How substitutions shape a nanobody against a ParE-like toxin

The target is a bacterial protein with a ParE-like toxin domain, from a type II toxin-antitoxin system, and the binder is a 118-residue nanobody.

Target sequence: MTHRLAQRPAFKRAYKRLHPNQREAVNDAIRTILADPASGEEKKGDLAGVRVFKFDCIHQTFLLAYTRDDALCTLLSLGPHENFYRDLKG

Starting design: EVQLVESGGGLVQPGRSLTLSCAASGFPISRYLMGWYRQAPGKQRELVAAIVRGVTGYADSVKGRFTISRDNAKNSIYLQMNSLRPEDTALYYCARIDVIIAEINPVWGQGTQVTVSS

Structure prediction before any mutation:
Amino acid sequence: MTHRLAQRPAFKRAYKRLHPNQREAVNDAIRTILADPASGEEKKGDLAGVRVFKFDCIHQTFLLAYTRDDALCTLLSLGPHENFYRDLKG
Amino acid sequence: EVQLVESGGGLVQPGRSLTLSCAASGFPISRYLMGWYRQAPGKQRELVAAIVRGVTGYADSVKGRFTISRDNAKNSIYLQMNSLRPEDTALYYCARIDVIIAEINPVWGQGTQVTVSS
């Protein structure tokens, strides 16, 4: 089970820009991922090993990209659909 | 004041069942990631089960044998432990697993001892 959490600079910046109620929606998404790290859709190709969790963030669809191993969940990026995958690959 | 009080531990024979309870006060459990950890002598504390809303997760070593559940009206979580084995012997902790700016910061109970022995 995952019991450590890390975050990449892109995630930190995206999180910091959010309104407080949006941040709480993201916190709920993180809690779900920590309870069940398989919640996100596993990606293939250039993003192999990355999972993406789709959730509602104050009536807007957000994506949260993360990786996991035995004990560590790393938060990679966060945001709405537009350009989301381009930021992951860049 | 946030408090977590575990109960239900004891000495049981292998193959038997126990139910652990954790009563929370000072906060509503419905909004938080809650979990059961255990620590065997000489080992690190490990997360064995977690629950948030309707999502549950388990360590591989307890899958199919342990069930975490939540009762929001009683502000409590439970761990149903079936088919107990000697290797399940540990001090079991209830925890609120806080996520603060994407960092994990657990709040612990004092623990309840489970001993599985002939």

The starting design sits against helix and strand residues of the target, using all three of its binding loops (CDRs). In CDR1, Leu33 rests on target Arg31, Leu34 and Ala35. In CDR2, Ala50, Val52 and Val55 meet target Ala35, Arg31 and Thr32 respectively, while Arg53 makes polar bonds to target Asp28 and Thr32. In CDR3, Val99 touches target Ile30, Ile101 and Ala102 meet target Gln7, and Ile104 lies across target His3, Arg4, Leu5 and Leu34. Framework Leu47 covers target Met1.

Numbering runs sequentially along each chain and follows no antibody scheme. All structures and binding effects here are computed, not measured. Each mutant is made from the best design so far, the incumbent, and compared with it.

1. With V99W, predicted binding comes out weaker than for the incumbent. Val99 in CDR3 sits against target Ile30, and with tryptophan there the binder cannot be placed reliably. The large double ring may fit poorly beside the helix.

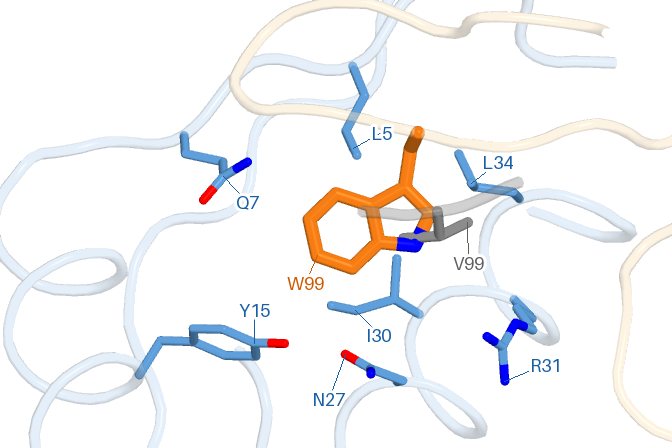
V99W near target Ile30, Arg31 and Leu34, with the old side chain gray, the new one orange and target residues blue. The close-ups each come from a single predicted structure, whose polar contacts are dashed; the text goes by what most predictions agree on, which may be fewer bonds.

2. For A59L, the computed binding is essentially unchanged. Alanine and leucine at this CDR2 position both only graze target Met1, so the added bulk finds nothing new to hold.

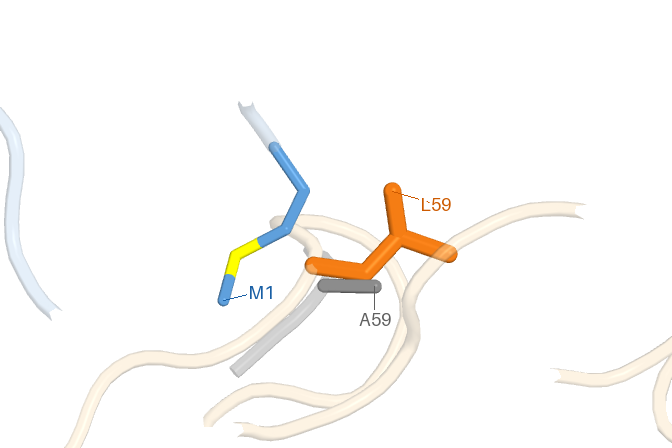
A59L beside target Met1.

3. Swap in G57F and the nanobody ends up a far weaker predicted binder. Gly57 in CDR2 lightly touches target Met1 and Ala35, and the mutant has no dependable pose. There may be no room for a ring, or the backbone may need glycine's flexibility.

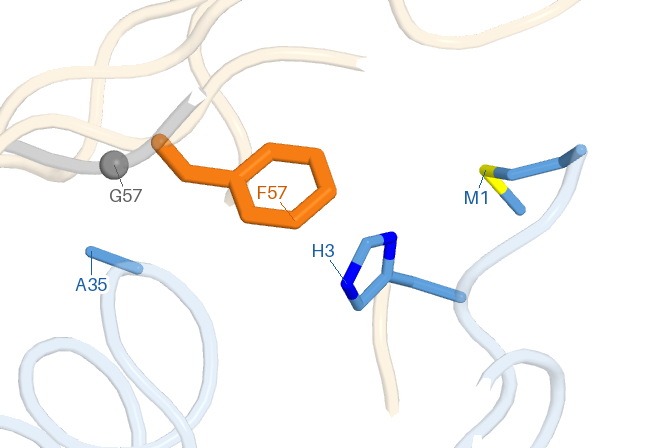
G57F with target Met1, His3 and Ala35.

4. If I104V is made, the binder is expected to bind about equally well. The shorter CDR3 side chain gives up target His3 and Arg4 but keeps Leu5 and Leu34, suggesting that the two leucines are its more important partners.

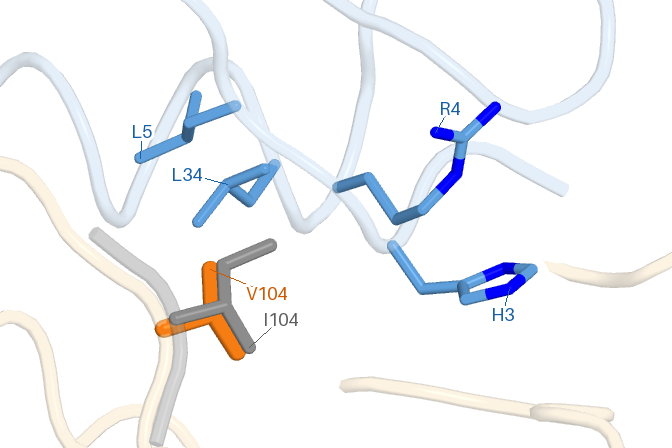
I104V among target His3, Arg4, Leu5 and Leu34.

5. With Y58F, modelled binding is about equal to the incumbent's. Either ring just brushes target Met1. Elsewhere in CDR2, Val55 gains contact with target Ala35 and Asp36, and Gly57 forms a backbone hydrogen bond with Ala35, while Arg53 loses its salt bridge to target Asp28. These changes may offset one another.

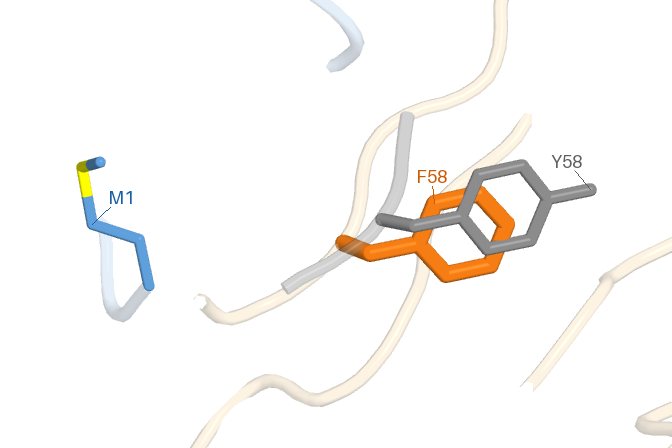
Y58F next to target Met1.

6. For R31S, the prediction is little changed. The binder's Arg31, in CDR1, only skims target Glu24, Asp28 and Arg31, and serine keeps just the last of these light touches. The long, charged side chain appears to contribute little.

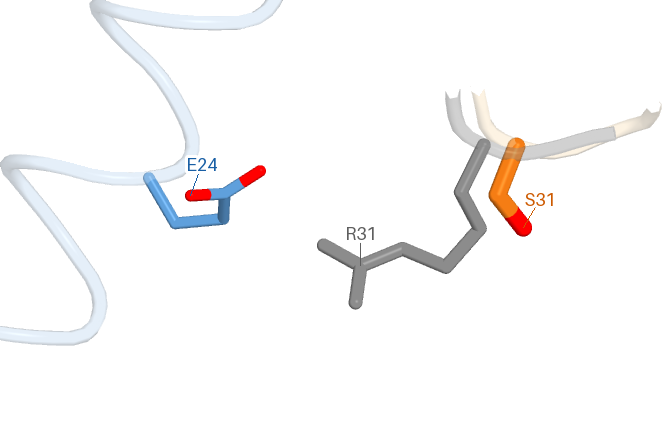
The binder's R31S with target Glu24.

7. Swap in V99F and the mutant is predicted to bind much like the incumbent. Phenylalanine keeps target Ile30 and also reaches Leu5, Asn27, Arg31 and Leu34. The binder's Arg31 gains a salt bridge to target Asp28 but comes close to the like-charged target Arg31. A wider footprint does not necessarily bring an advantage.

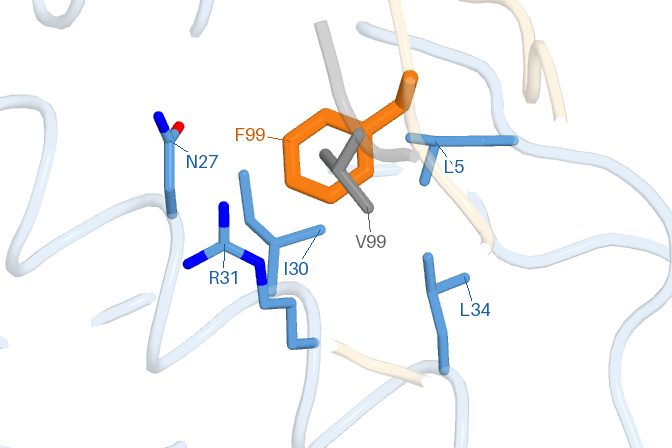
V99F among target Leu5, Asn27, Ile30, Arg31 and Leu34.

8. If V99Y is made, the binder is expected to bind far worse. Valine's contact with target Ile30 gives way to an uncertain placement of the whole binder. Tyrosine differs from the tolerated phenylalanine only by a hydroxyl, which may be crowded or lack a bonding partner in this largely hydrophobic spot.

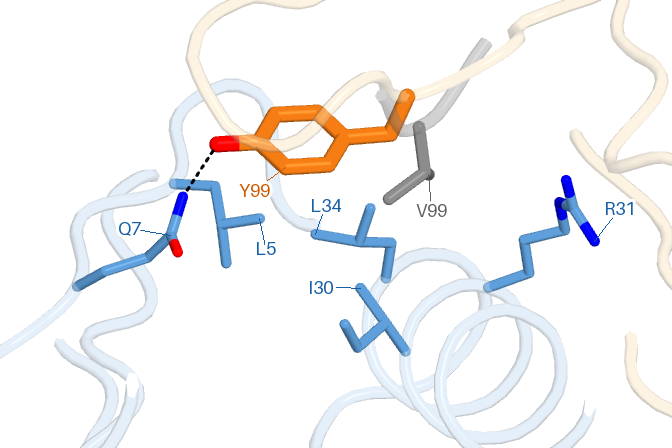
V99Y with target Leu5, Gln7, Ile30, Arg31 and Leu34.

9. With T56I, computed binding stays about level. Both residues at this CDR2 position make only glancing contact with target Ala35 and Asp36. Binder Leu47 picks up target His3, with no evident benefit, and the starting design remains the incumbent.

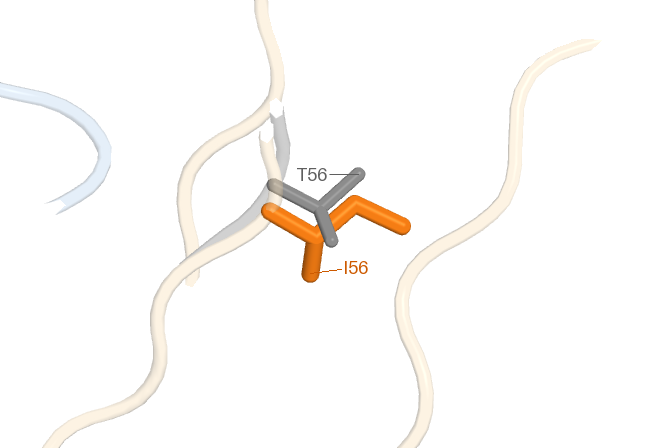
T56I, with no target residue near enough to draw.

10. For V52D, predicted binding is greatly weakened. Val52 in CDR2 leans on target Arg31, and the mutant yields no trustworthy pose. Aspartate might seem a natural partner for arginine, but valine probably uses the hydrocarbon stem of that side chain, where burying a charge would be costly.

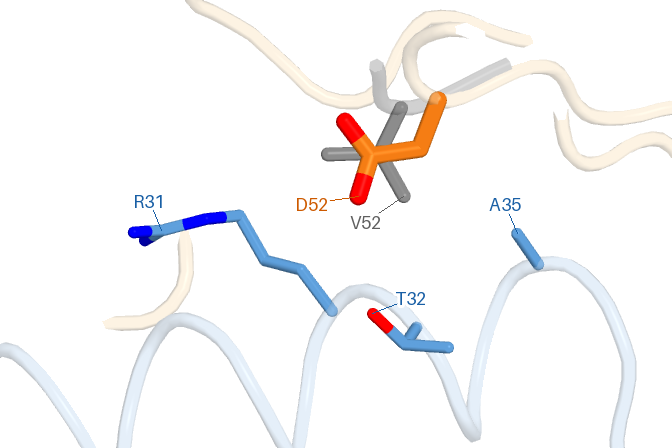
V52D near target Arg31, Thr32 and Ala35.

11. Swap in P106I and the nanobody ends up a stronger predicted binder, making this the new incumbent. Neither residue at this CDR3 position holds a steady contact with the target, and binder Arg53 loses its hydrogen bond to target Thr32. The contacts do not explain the gain, though removing proline may let the loop settle differently.

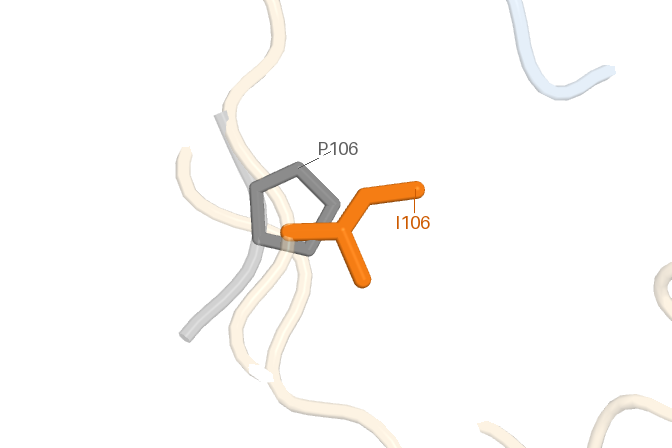
P106I, with no target residue within drawing range.

12. If G54D is made, the binder is expected to bind better, and the substitution is carried forward with P106I. Neither glycine nor aspartate at this CDR2 position steadily touches the target, but neighbouring Arg53 regains its hydrogen bond to target Thr32. The effect may be indirect, through the shape of the loop.

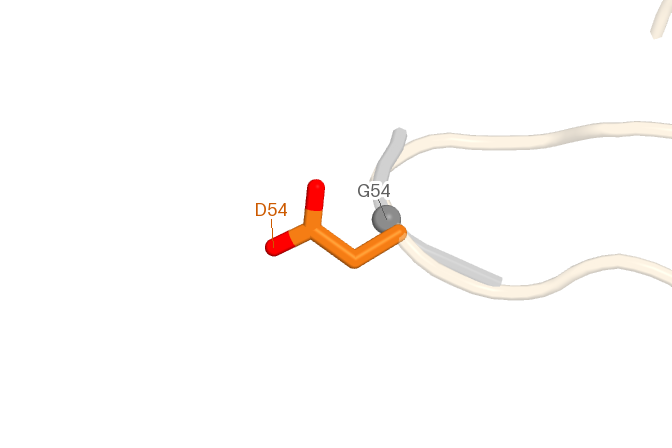
G54D, with no target residue close enough to show.

13. With I104H, predicted binding comes out far weaker than for the incumbent. Isoleucine nestles against target Arg4, Leu5 and Leu34, whereas histidine only brushes His3, Arg4 and Leu5. Binder Ile101 gains target Tyr15, but Ala102 loses target Phe11. A flat, polar ring seems a poor match for the leucine pair.

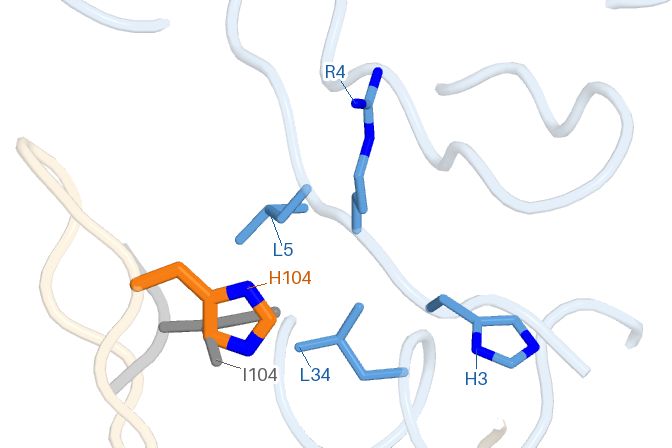
I104H with target His3, Arg4, Leu5 and Leu34.

14. For G57F, now made alongside P106I+G54D, computed binding is again sharply weakened. Glycine lies just at target Ala35, and phenylalanine leaves the binder without a reliable placement. The two retained substitutions evidently do not help it accommodate the ring.

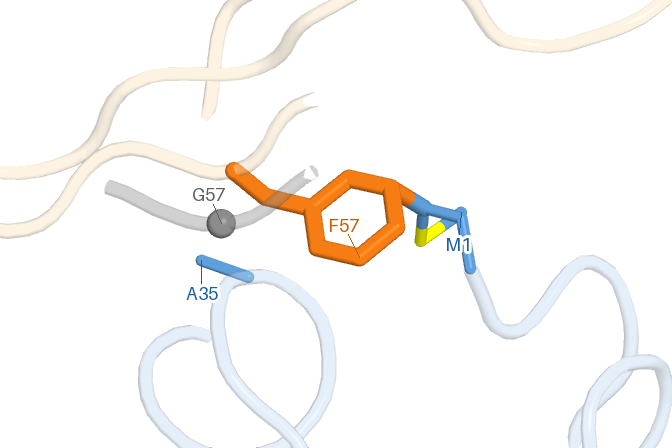
G57F near target Met1 and Ala35.

15. Swap in A102V and the mutant ends up a much weaker binder in the prediction. In the incumbent, Ala102 of CDR3 touches target Gln7 and Phe11 and makes a backbone hydrogen bond to Gln7. Valine adds contacts with target Tyr15 and Leu75 but loses that bond. Its branched side chain may push the backbone out of position.

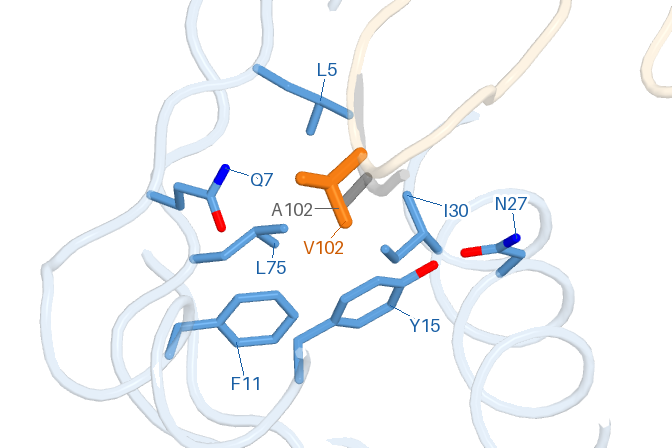
A102V among target Gln7, Phe11, Tyr15 and Leu75.

16. If I101G is made, the binder is predicted to bind better, and this mutant becomes the incumbent. The hydrogen bond to target Gln7 comes from the backbone, so it survives removal of the side chain. Framework Tyr37 also gains contact with target His3. Glycine may allow CDR3 to seat more comfortably.

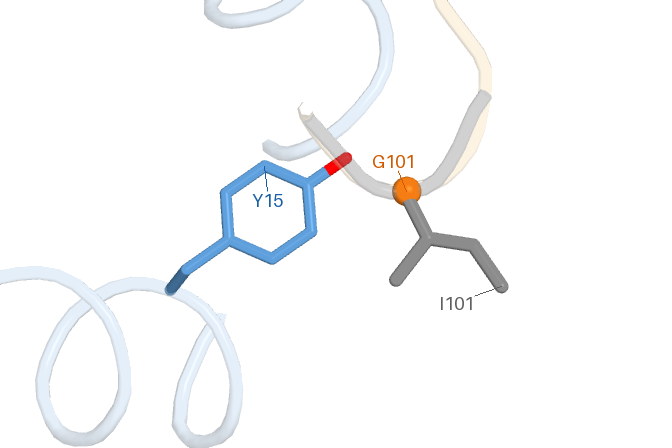
I101G beside target Tyr15.

17. With I104P, modelled binding is far weaker. Proline loses isoleucine's hold on target Arg4, Leu5 and Leu34, and the binder shifts. Its Ala50 leaves target Ala35, and its Val99 trades target Ile30 and Arg31 for Leu5. New salt bridges from binder Arg31 and Arg53 to target Asp28 apparently cannot make up for the lost packing.

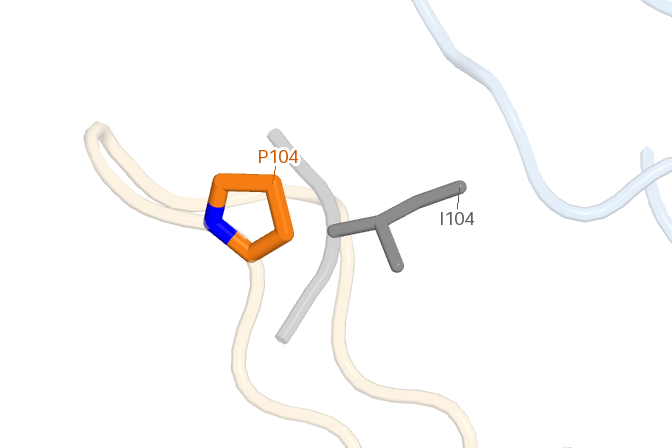
I104P, with the old binder laid onto the new pose and no target residue near enough to draw.

18. For L33D, the prediction is a large drop in binding. Leu33 in CDR1 covers target Arg31, Leu34 and Ala35, and no convincing pose emerges with aspartate. A short, charged side chain probably cannot replace leucine on this mostly nonpolar patch of helix.

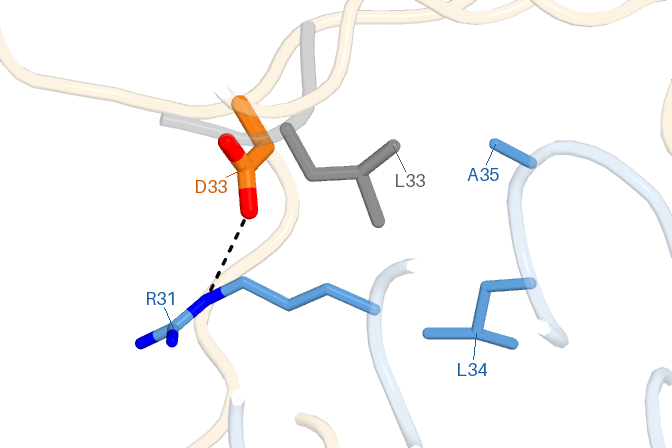
L33D with target Arg31, Leu34 and Ala35.

19. Swap in E103P and the nanobody ends up a far weaker predicted binder. Glu103 only grazes target Leu5 and Gln7, and proline makes no lasting contact. Its CDR3 neighbours change more: Gly101 and Ala102 lose their backbone hydrogen bonds to target Gln7, Ala102 leaves target Phe11, and Gly101 bonds instead to target Tyr15 and Asn27. Proline's constrained backbone likely distorts the loop.

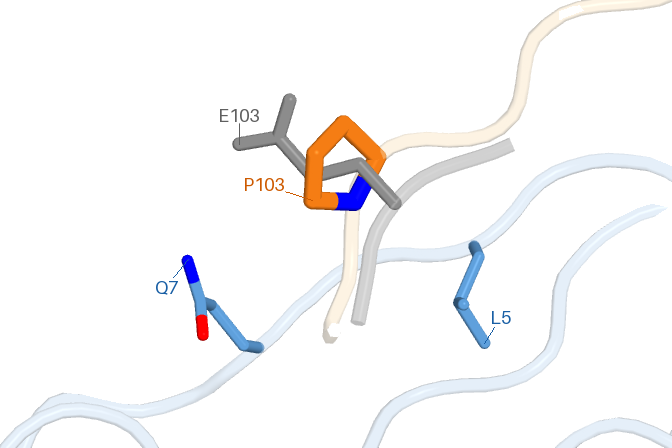
E103P near target Leu5 and Gln7.

The best design in the series carries G54D+I101G+P106I. Its predicted binding is far better than that of the starting design, and its interface is modelled with confidence.

Final design: EVQLVESGGGLVQPGRSLTLSCAASGFPISRYLMGWYRQAPGKQRELVAAIVRDVTGYADSVKGRFTISRDNAKNSIYLQMNSLRPEDTALYYCARIDVIGAEINIVWGQGTQVTVSS

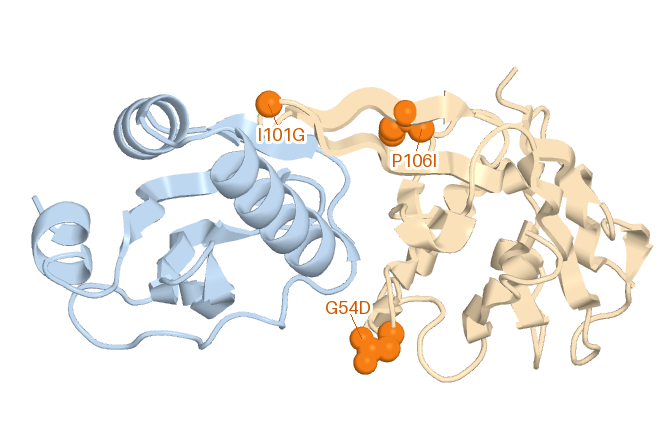
The final complex, with the target pale blue, the binder pale orange and the side chains that differ from the start as orange spheres.

So what does this target want from a binder? The predictions favor hydrophobic cover for the target helix from Ile30 to Ala35, supplied by binder Leu33, Ala50, Val52 and Val99. Phenylalanine is tolerated at position 99 but brings no gain. Binder position 104 does best with an aliphatic side chain, isoleucine or valine, spanning target Leu5 and Leu34. Around this core, binder Arg53 and Val55 meet target Thr32, and framework Tyr37 and Leu47 cover the target's N-terminal residues.

They also favor small residues in the middle of CDR3, glycine at 101 and alanine at 102, with backbones that hydrogen-bond to target Gln7. Binder Asp54 and Ile106 help without steady contacts of their own, while the substitutions tried at binder positions 31, 56, 58 and 59 make little difference. The changes to avoid in the binder, by these predictions, are aspartate at 33 or 52, phenylalanine at 57, tyrosine or tryptophan at 99, valine at 102, histidine at 104, and proline at 103 or 104.